Designing a minibinder against a Limnohabitans antibiotic biosynthesis monooxygenase

A surface that mixes oily side chains with charged ones poses a chemical problem: a binder has to cover the nonpolar parts without stripping water from charges that it cannot pair. The site considered here, on an antibiotic biosynthesis monooxygenase from unclassified Limnohabitans, is of this kind. A helical stretch presents phenylalanine, leucine and alanines among acidic and other polar residues, with a loop and a strand alongside. Nothing here was measured in an experiment; structures and binding effects are both computational predictions.

The target sequence, which may be one domain of the protein: MTQQAHLRPAIPVFVVLAEFVVKEGMLEVFLAHAFDDAQSSLAKEPGCLQFDVLRSSDHPNGVLFYEVYQSRQAFEEHLKTPHVDKFRAILSEHVQVERPVRTLQRLSPVPT

The starting design, a minibinder of 71 residues: SLEAQYEAMREVLQSLFRRLFELLRRKQAAEARGASDEEREEIESQIEQVMSAIQNMMYLMRQVKRRMLAQ

This is the structural model for those sequences.
């Protein structure tokens, strides 16, 4: 243990990228559902640390979720929640393409 | 407390989402009945304002949650 500063081991965080191409004319409603899912995850899941909804600058109907969890298990628990079930229920009506989810390990430290 | 602050912000956010989905229903209804461009633009402006408020609140709540987790 160091002196006055409390050294902490790097907390491994589990990053998820979910990418969608939204159907023409459906972006506004899709984003409303996406924000609702993001807020529910942040509020109801202790293991959800961050959930950003991003629009692609290259593809007008491209949307990316940047999600951060404490662990893979926390992400697996996220997938079983009622709010994720609710979000998945709207995908066929609003989404043209859903890309396979990408999972990543964050190597850069989280800013304080 | 930070927990009390976070829960109060969550209640506000829930109200914003309720308003957002109501506005989306009003937009759909206005389109179905052939409402004027002016009415449609006003509904769209309100949707944009509520979405911006949601995004700002979610940002602030993330800062509070980070402080809660650092305790």
């Amino acid at each position: 243990m160091t002196q006055q500063a409390h050294l902490r081991p790097a907390i491994p965080v589990f990053v998820v990228l979910a990418e969608f191409v939204v159907k023409e004319g459906m972006l506004e409603v899709f984003l409303a559902h996406a924000f609702d899912d993001a807020q529910s995850s942040l509020a109801k899941e202790p293991g959800c640390l961050q959930f950003d909804v991003l629009r692609s600058s290259d593809h007008p109907n491209g949307v990316l979720f940047y999600e951060v969890y404490q662990s893979r298990q926390a992400f697996e628990e996220h997938l079983k929640t009622p709010h994720v079930d609710k979000f998945r229920a709207i995908l066929s009506e609003h989404v043209q393409v859903e890309r396979p989810v990408r999972t990543l390990q964050r190597l850069s430290p989280v800013p304080t | 407390s930070l927990e009390a602050q976070y829960e109060a912000m969550r209640e506000v956010l829930q109200s914003l989402f309720r308003r957002l989905f109501e506005l989306l229903r009003r937009k759909q209804a206005a389109e179905a009945r052939g409402a004027s461009d002016e009415e449609r633009e006003e509904i769209e402006s309100q949707i944009e304002q509520v979405m911006s408020a949601i995004q700002n609140m979610m940002y602030l709540m993330r800062q509070v949650k980070r402080r809660m987790l650092a305790q």

The binder meets the target with two helices. From the first, L13, F17, L20, F21 and L24 lie along the target helix between E28 and Q39, and K27 forms a salt bridge with target E28. From the second, M51, Q55 and M58 gather around target F35, and R62 pairs with target D52. Each trial applies one or more swaps, chosen by a script, to the template, meaning the best design so far. Swaps carry forward only when the variant ranks higher.

Trial 1 makes the swap E31R, and predicted binding is essentially unchanged. This first-helix position has no lasting contact with the target as either glutamate or arginine, which may be why reversing its charge matters so little. The template keeps E31.

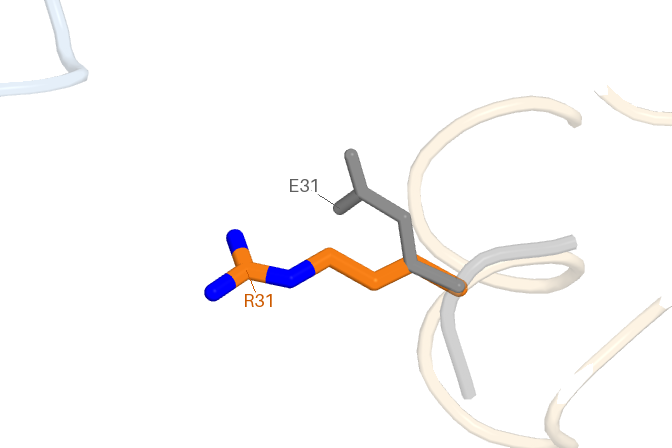
The E31R swap, with the old side chain in gray and the new one in orange; target residues, blue in these close-ups, are too distant to be drawn here. Each close-up shows one of several predicted models, with close polar atoms joined by dashes; some don't hold up in repeat predictions, and the text doesn't count them.

Trial 2, R25E, brings a predicted gain. Neither side chain at this first-helix position engages the target steadily, so the contacts do not explain the result. E25 enters the template.

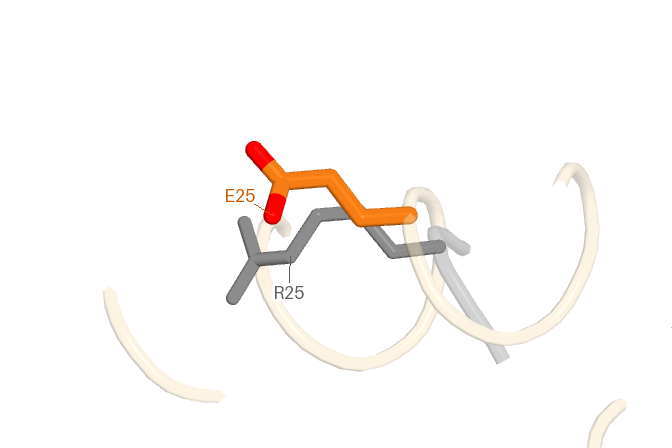
The R25E swap, with no target residue near enough to be shown.

In trial 3, F21A ranks far lower than the template. The binder's F21 ring rests against target A32, H33 and D36, whereas the alanine variant cannot be placed reliably on the target. A methyl group covers much less surface than a ring, so the swap probably removes packing that holds the first helix in place. F21 stays.

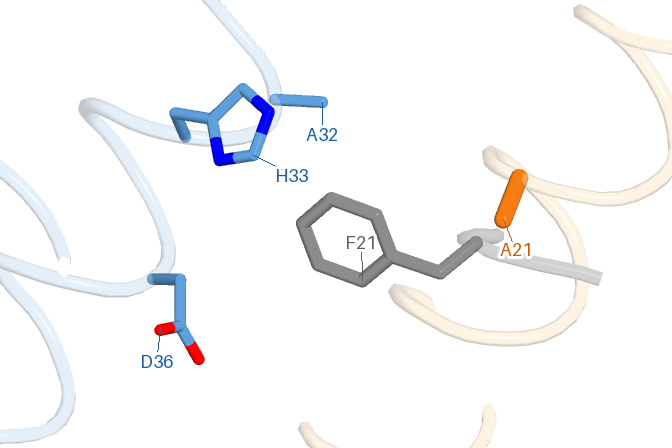
The F21A swap beside target A32, H33 and D36.

Trial 4 introduces L13A, and predicted binding is improved. Both side chains touch target Q39, but contacts shift elsewhere. Binder Y6 gains a hydrogen bond to the backbone of target L42 and settles against target A43, while binder K65 gains one to the backbone of target E45. Target E28 loses its contact with binder I47, along with its closeness to the like charge of binder E44. The smaller side chain may let the binder seat itself differently. A13 is carried forward.

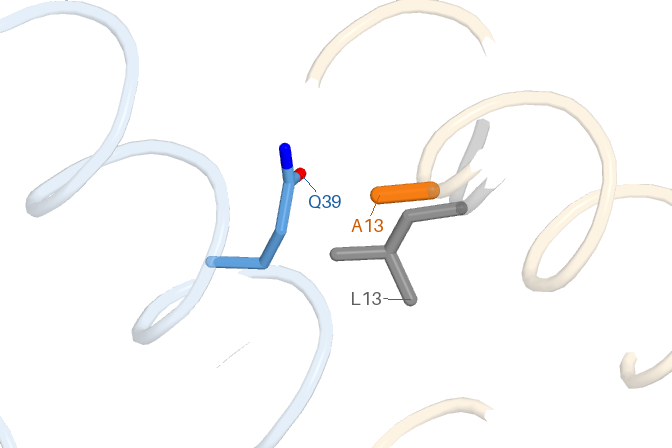
The L13A swap next to target Q39.

Trial 5 combines F17R with K65L and gives a large predicted loss. In the template, F17 lies across target F35, D36 and Q39, and K65 donates hydrogen bonds to the backbone of target L42, E45 and C48. The variant has no dependable binding arrangement. Putting a charge into a packed position and removing a hydrogen-bond donor could each be costly, and this trial cannot separate them. Neither swap is kept.

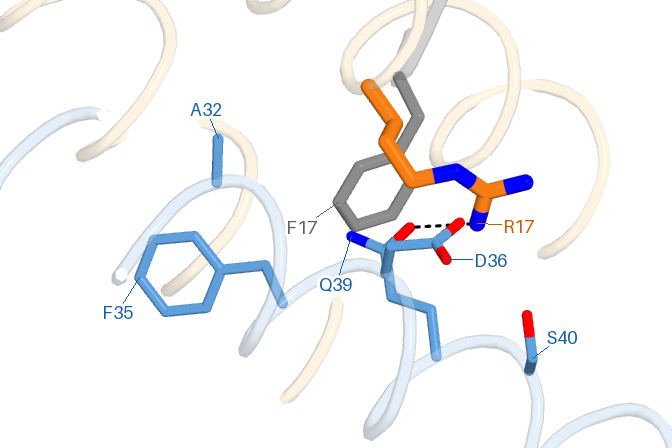
The F17R swap among target A32, F35, D36, Q39 and S40.

With M51F, trial 6 scores about level with the template. The methionine on the second helix touches target F35, and the phenylalanine reaches target L31 and A32 as well. There appears to be room for a ring, but wider contact brings no clear predicted benefit, and M51 remains.

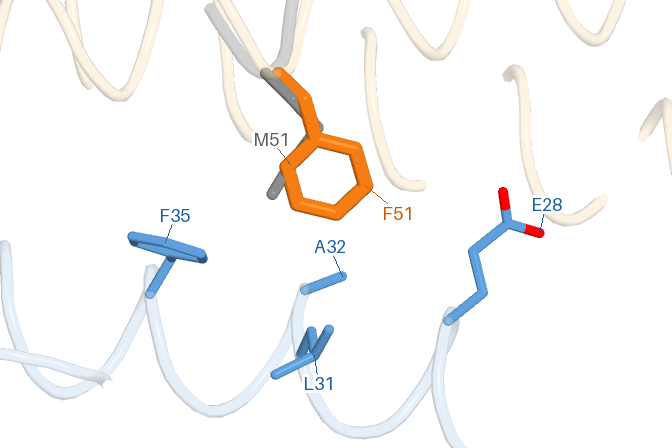
The M51F swap with target E28, L31, A32 and F35.

Trial 7, L24I, is expected to reduce affinity. Leucine sits against target E28, whereas isoleucine only grazes target V29 and A32, and binder I47 picks up contact with target E28. Since the two side chains are isomers, shape is the likely cause: branching nearer the backbone may fit this spot less well. The template retains L24.

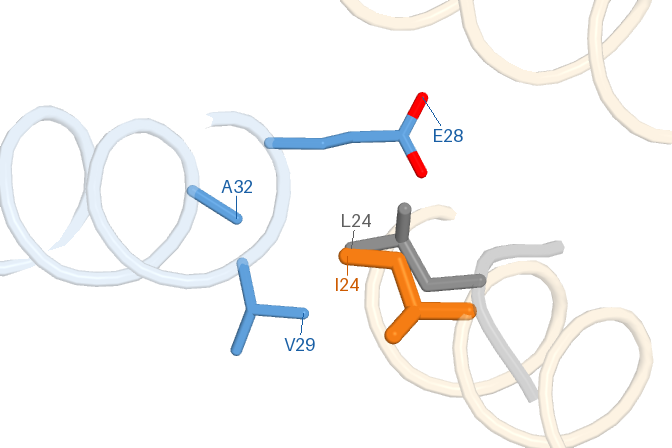
The L24I swap near target E28, V29 and A32.

Trial 8 tests Q55D, which scores far below the template. Binder Q55 leans on target F35, and with aspartate the binder's position becomes uncertain. Aspartate is shorter and negatively charged, plausibly a poor neighbor for an aromatic ring on an already acidic surface. The swap is dropped.

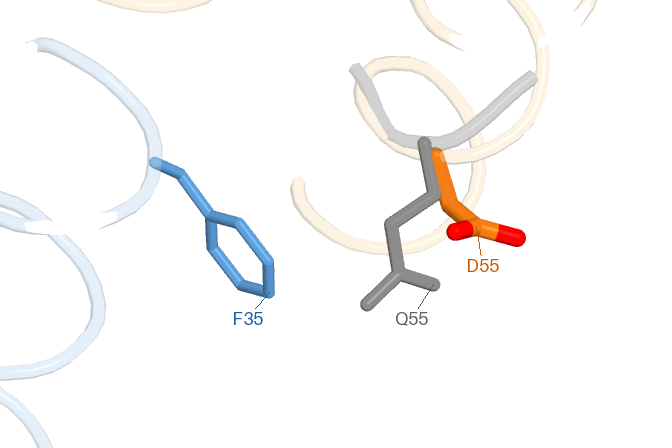
The Q55D swap beside target F35.

In trial 9, K65Y greatly reduces predicted binding. The lysine's hydrogen bonds to the backbone of target L42, E45 and C48 give way to a tyrosine contact with target P46, and binder I54 newly meets target F35. An ammonium group can serve several backbone carbonyls at once, and the added packing apparently cannot replace that. K65 stays.

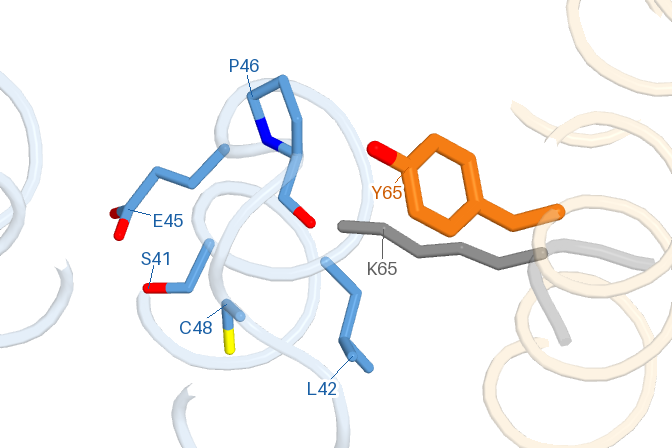
The K65Y swap with target S41, L42, E45, P46 and C48.

Trial 10 pairs F17M with L24N, and the variant ranks far lower. Binder M17 still touches target F35 and D36 but trades Q39 for A32. Binder N24 bonds to the backbone of target E28 and touches target V29, in place of leucine's packing against that glutamate. On the second helix, M51 reaches target L31, and I54 gains contact with target F35 as M58 loses it. Giving up the ring, the nonpolar leucine or both may outweigh the new hydrogen bond. Both swaps are discarded.

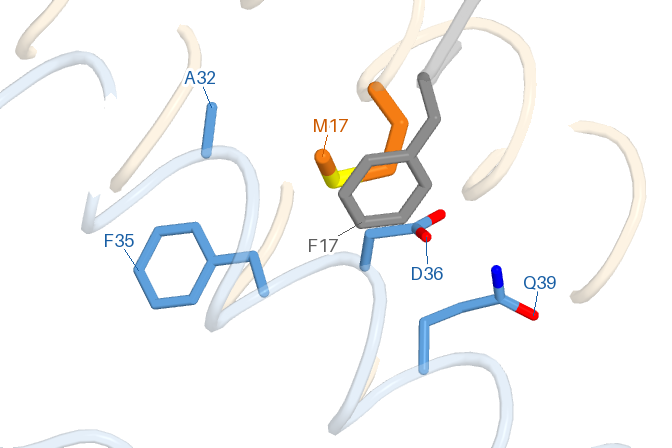
The F17M swap among target A32, F35, D36 and Q39.

Trial 11, M58E, produces a large predicted loss. The binder's methionine nestles among target F35, A38 and Q39, while the glutamate variant yields no trustworthy model of the complex. The likely cost is burying a carboxylate where a nonpolar chain fits. M58 is retained.

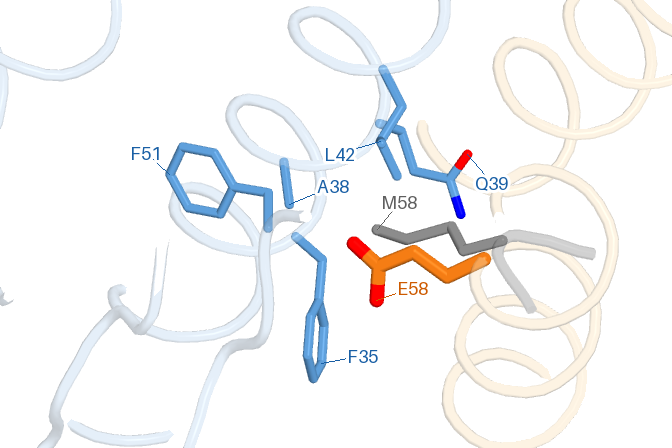
The M58E swap with target F35, A38, Q39, L42 and F51.

Trial 12 applies A13L and I47V, and predicted binding is reduced. Binder position 13 still touches target Q39, and V47 rests on target E28, which I47 only brushes. Binder Y6 and K65 lose their hydrogen bonds to target L42, binder M58 leaves target A38, and binder E44 again approaches target E28. This partly reverses the changes of trial 4, suggesting that leucine's bulk is involved, though the valine may contribute. The template is left as it is.

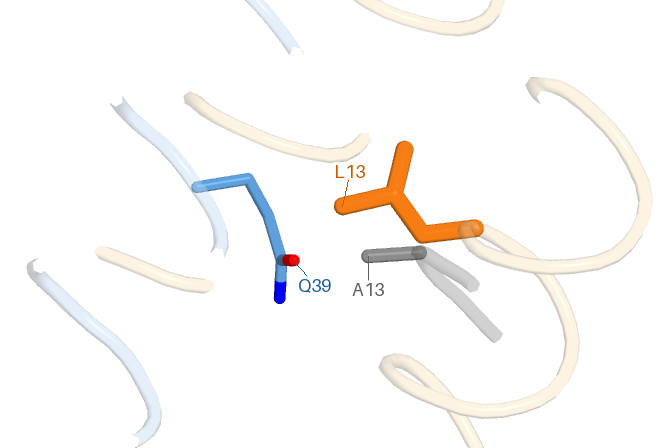
The A13L swap next to target Q39.

Trial 13 makes the swap F21A, now on the template carrying A13, and it scores far below that template. As before, the ring's contacts with target A32, H33 and D36 give way to an uncertain placement of the binder. The contacts gained in trial 4 evidently do not make F21 dispensable, and it stays.

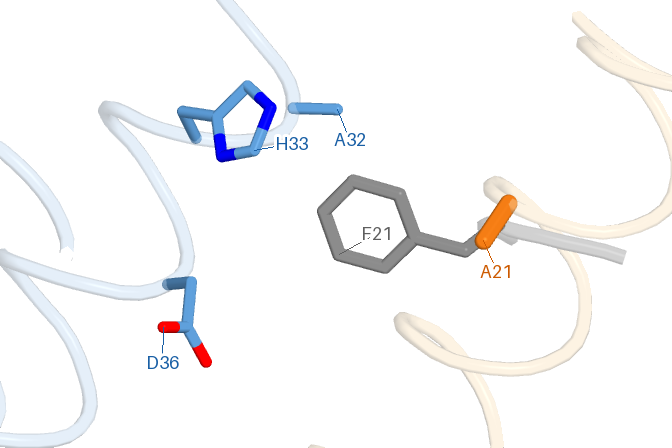
The F21A swap shown with target A32, H33 and D36.

In trial 14, R10H and K27P together rank lower. Binder H10 keeps the arginine's contact with target A43 and adds a hydrogen bond to target Q39, but P27 loses the salt bridge to target E28, which binder E44 and I47 now approach. Proline also lacks the backbone NH that a helix relies on, making it the likelier culprit, although neither swap is tested alone. Neither is adopted.

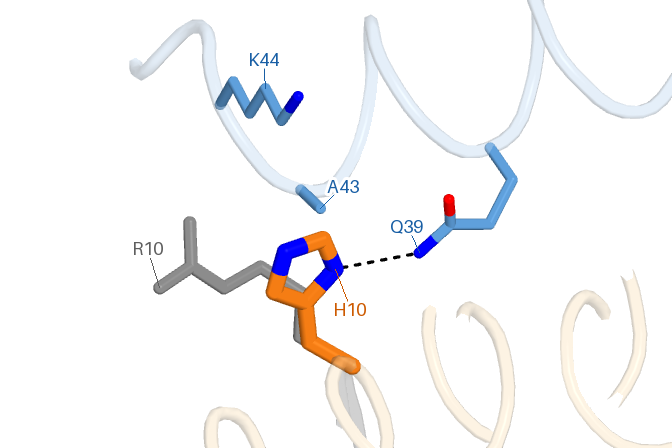
The R10H swap near target Q39, A43 and K44.

Trial 15, Y6Q, leaves predicted binding about the same. The tyrosine forms hydrogen bonds to the backbone of target L42 and A43, residues that glutamine merely skims. Meanwhile binder M61 gains contact with target Q39, and binder Q55 loses it with target F35. The tyrosine's bonds may be worth little, or the shifts may offset one another. Y6 remains.

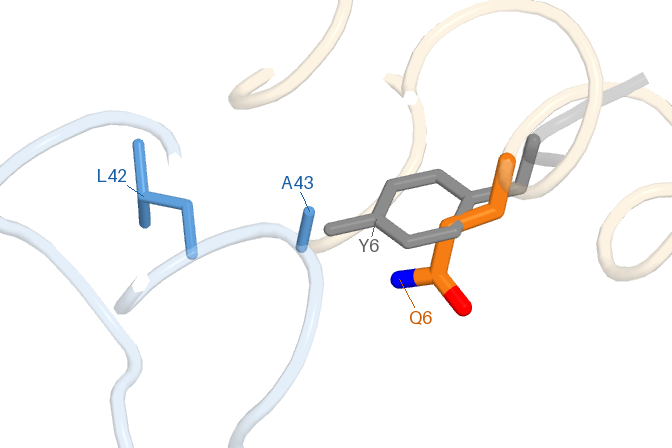
The Y6Q swap beside target L42 and A43.

Trial 16 joins A13V to L69M, for a predicted loss. Valine touches target Q39 as alanine does, while M69 gives up the leucine's faint contact with target L49. The binder's Y6 and K65 contacts gained in trial 4 disappear, and I47 returns to target E28. This fits a preference for a small residue at binder position 13, but an effect of L69M cannot be excluded. Both are set aside.

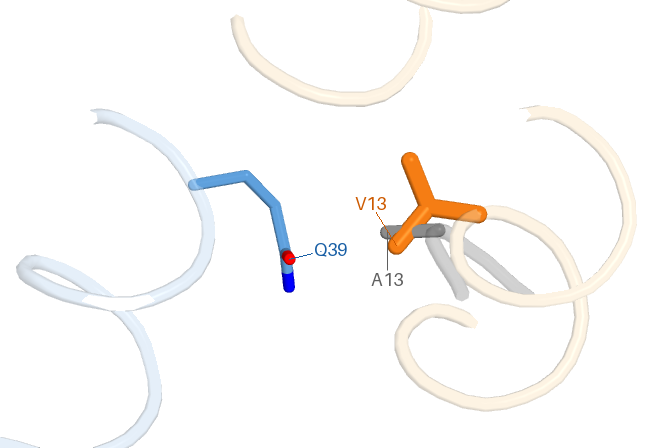
The A13V swap next to target Q39.

Trial 17 makes E7Q and Q55R, a pair that is expected to enhance affinity. Binder position 7 has no persistent target contact before or after, and R55 lies against target F35 as the glutamine does, so the contacts offer no clear explanation. Arginine's long chain and flat charged end can suit an aromatic ring, and both swaps make the binder more positive opposite an acidic site, but neither can be credited alone. Both enter the template.

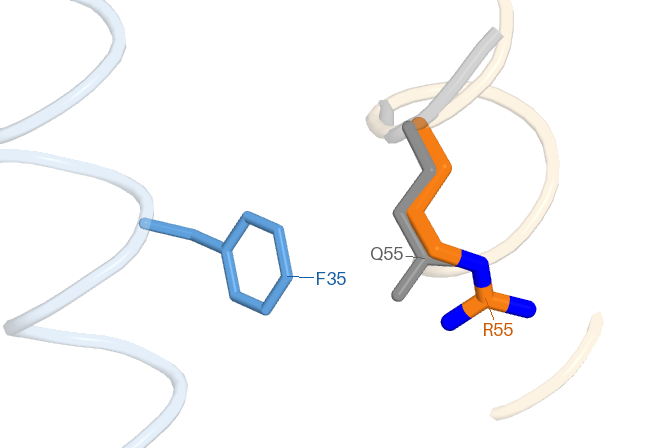
The Q55R swap beside target F35.

Trial 18, with F17L and L69A, scores below the template. Binder L17 touches the same target residues as the ring, F35, D36 and Q39, while A69 loses light contacts with target P46, L49 and Q70. Binder I54 replaces M58 against target F35, as in trial 10. A smaller side chain at position 17 may disturb the packing there, though L69A could share the blame. Neither swap is kept.

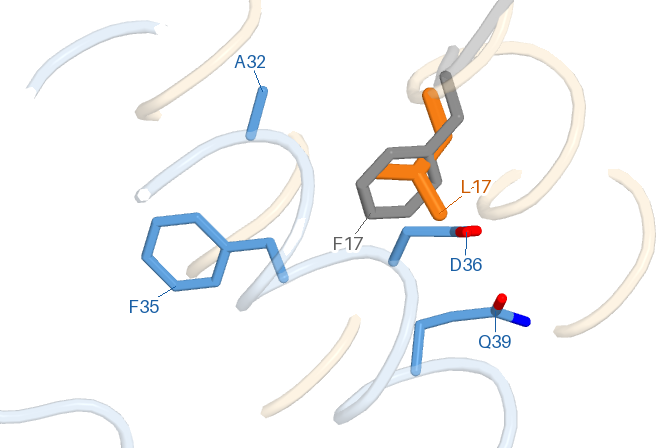
The F17L swap among target A32, F35, D36 and Q39.

The best design overall comes from trial 17 and carries E7Q, L13A, R25E and Q55R. It ranks far higher than the starting design, and its interface is predicted with confidence.

Its sequence: SLEAQYQAMREVAQSLFRRLFELLERKQAAEARGASDEEREEIESQIEQVMSAIRNMMYLMRQVKRRMLAQ

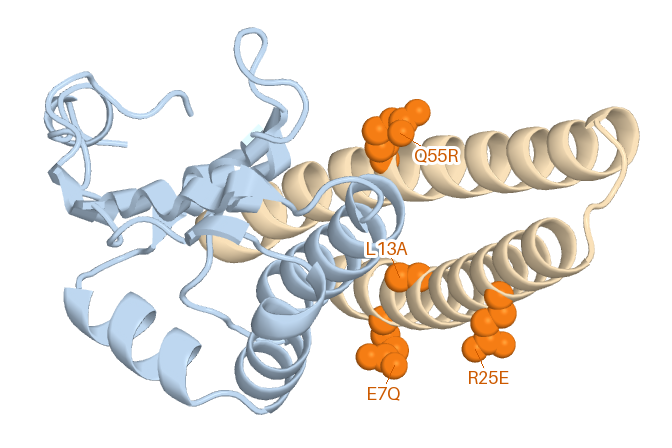
The whole final complex, with the target in pale blue, the binder in pale orange and the side chains that differ from the start as orange spheres.

Against this target, the predictions favor a binder that covers the helix around target A32, F35 and Q39 with nonpolar side chains and reaches the neighboring backbone with a hydrogen-bond donor. Single swaps support phenylalanine at binder position 21, leucine at 24, methionine at 58, lysine at 65 and a small alanine at 13. Phenylalanine also appears preferred at 17, though every replacement there comes with a second swap. Position 55 suits glutamine or arginine, the latter favored in company with Q7. Position 51 accepts methionine or phenylalanine, position 6 accepts tyrosine or glutamine, and E25 is favored for reasons the contacts do not reveal. Salt bridges from binder K27 to target E28 and from binder R62 to target D52 flank the modelled interface, but neither is tested in isolation.

The predictions disfavor acidic residues at binder positions 55 and 58, trimming position 21 to alanine, isoleucine at 24, tyrosine at 65 and added bulk at 13. On the weaker evidence of paired swaps, they also argue against arginine at 17 and proline at 27.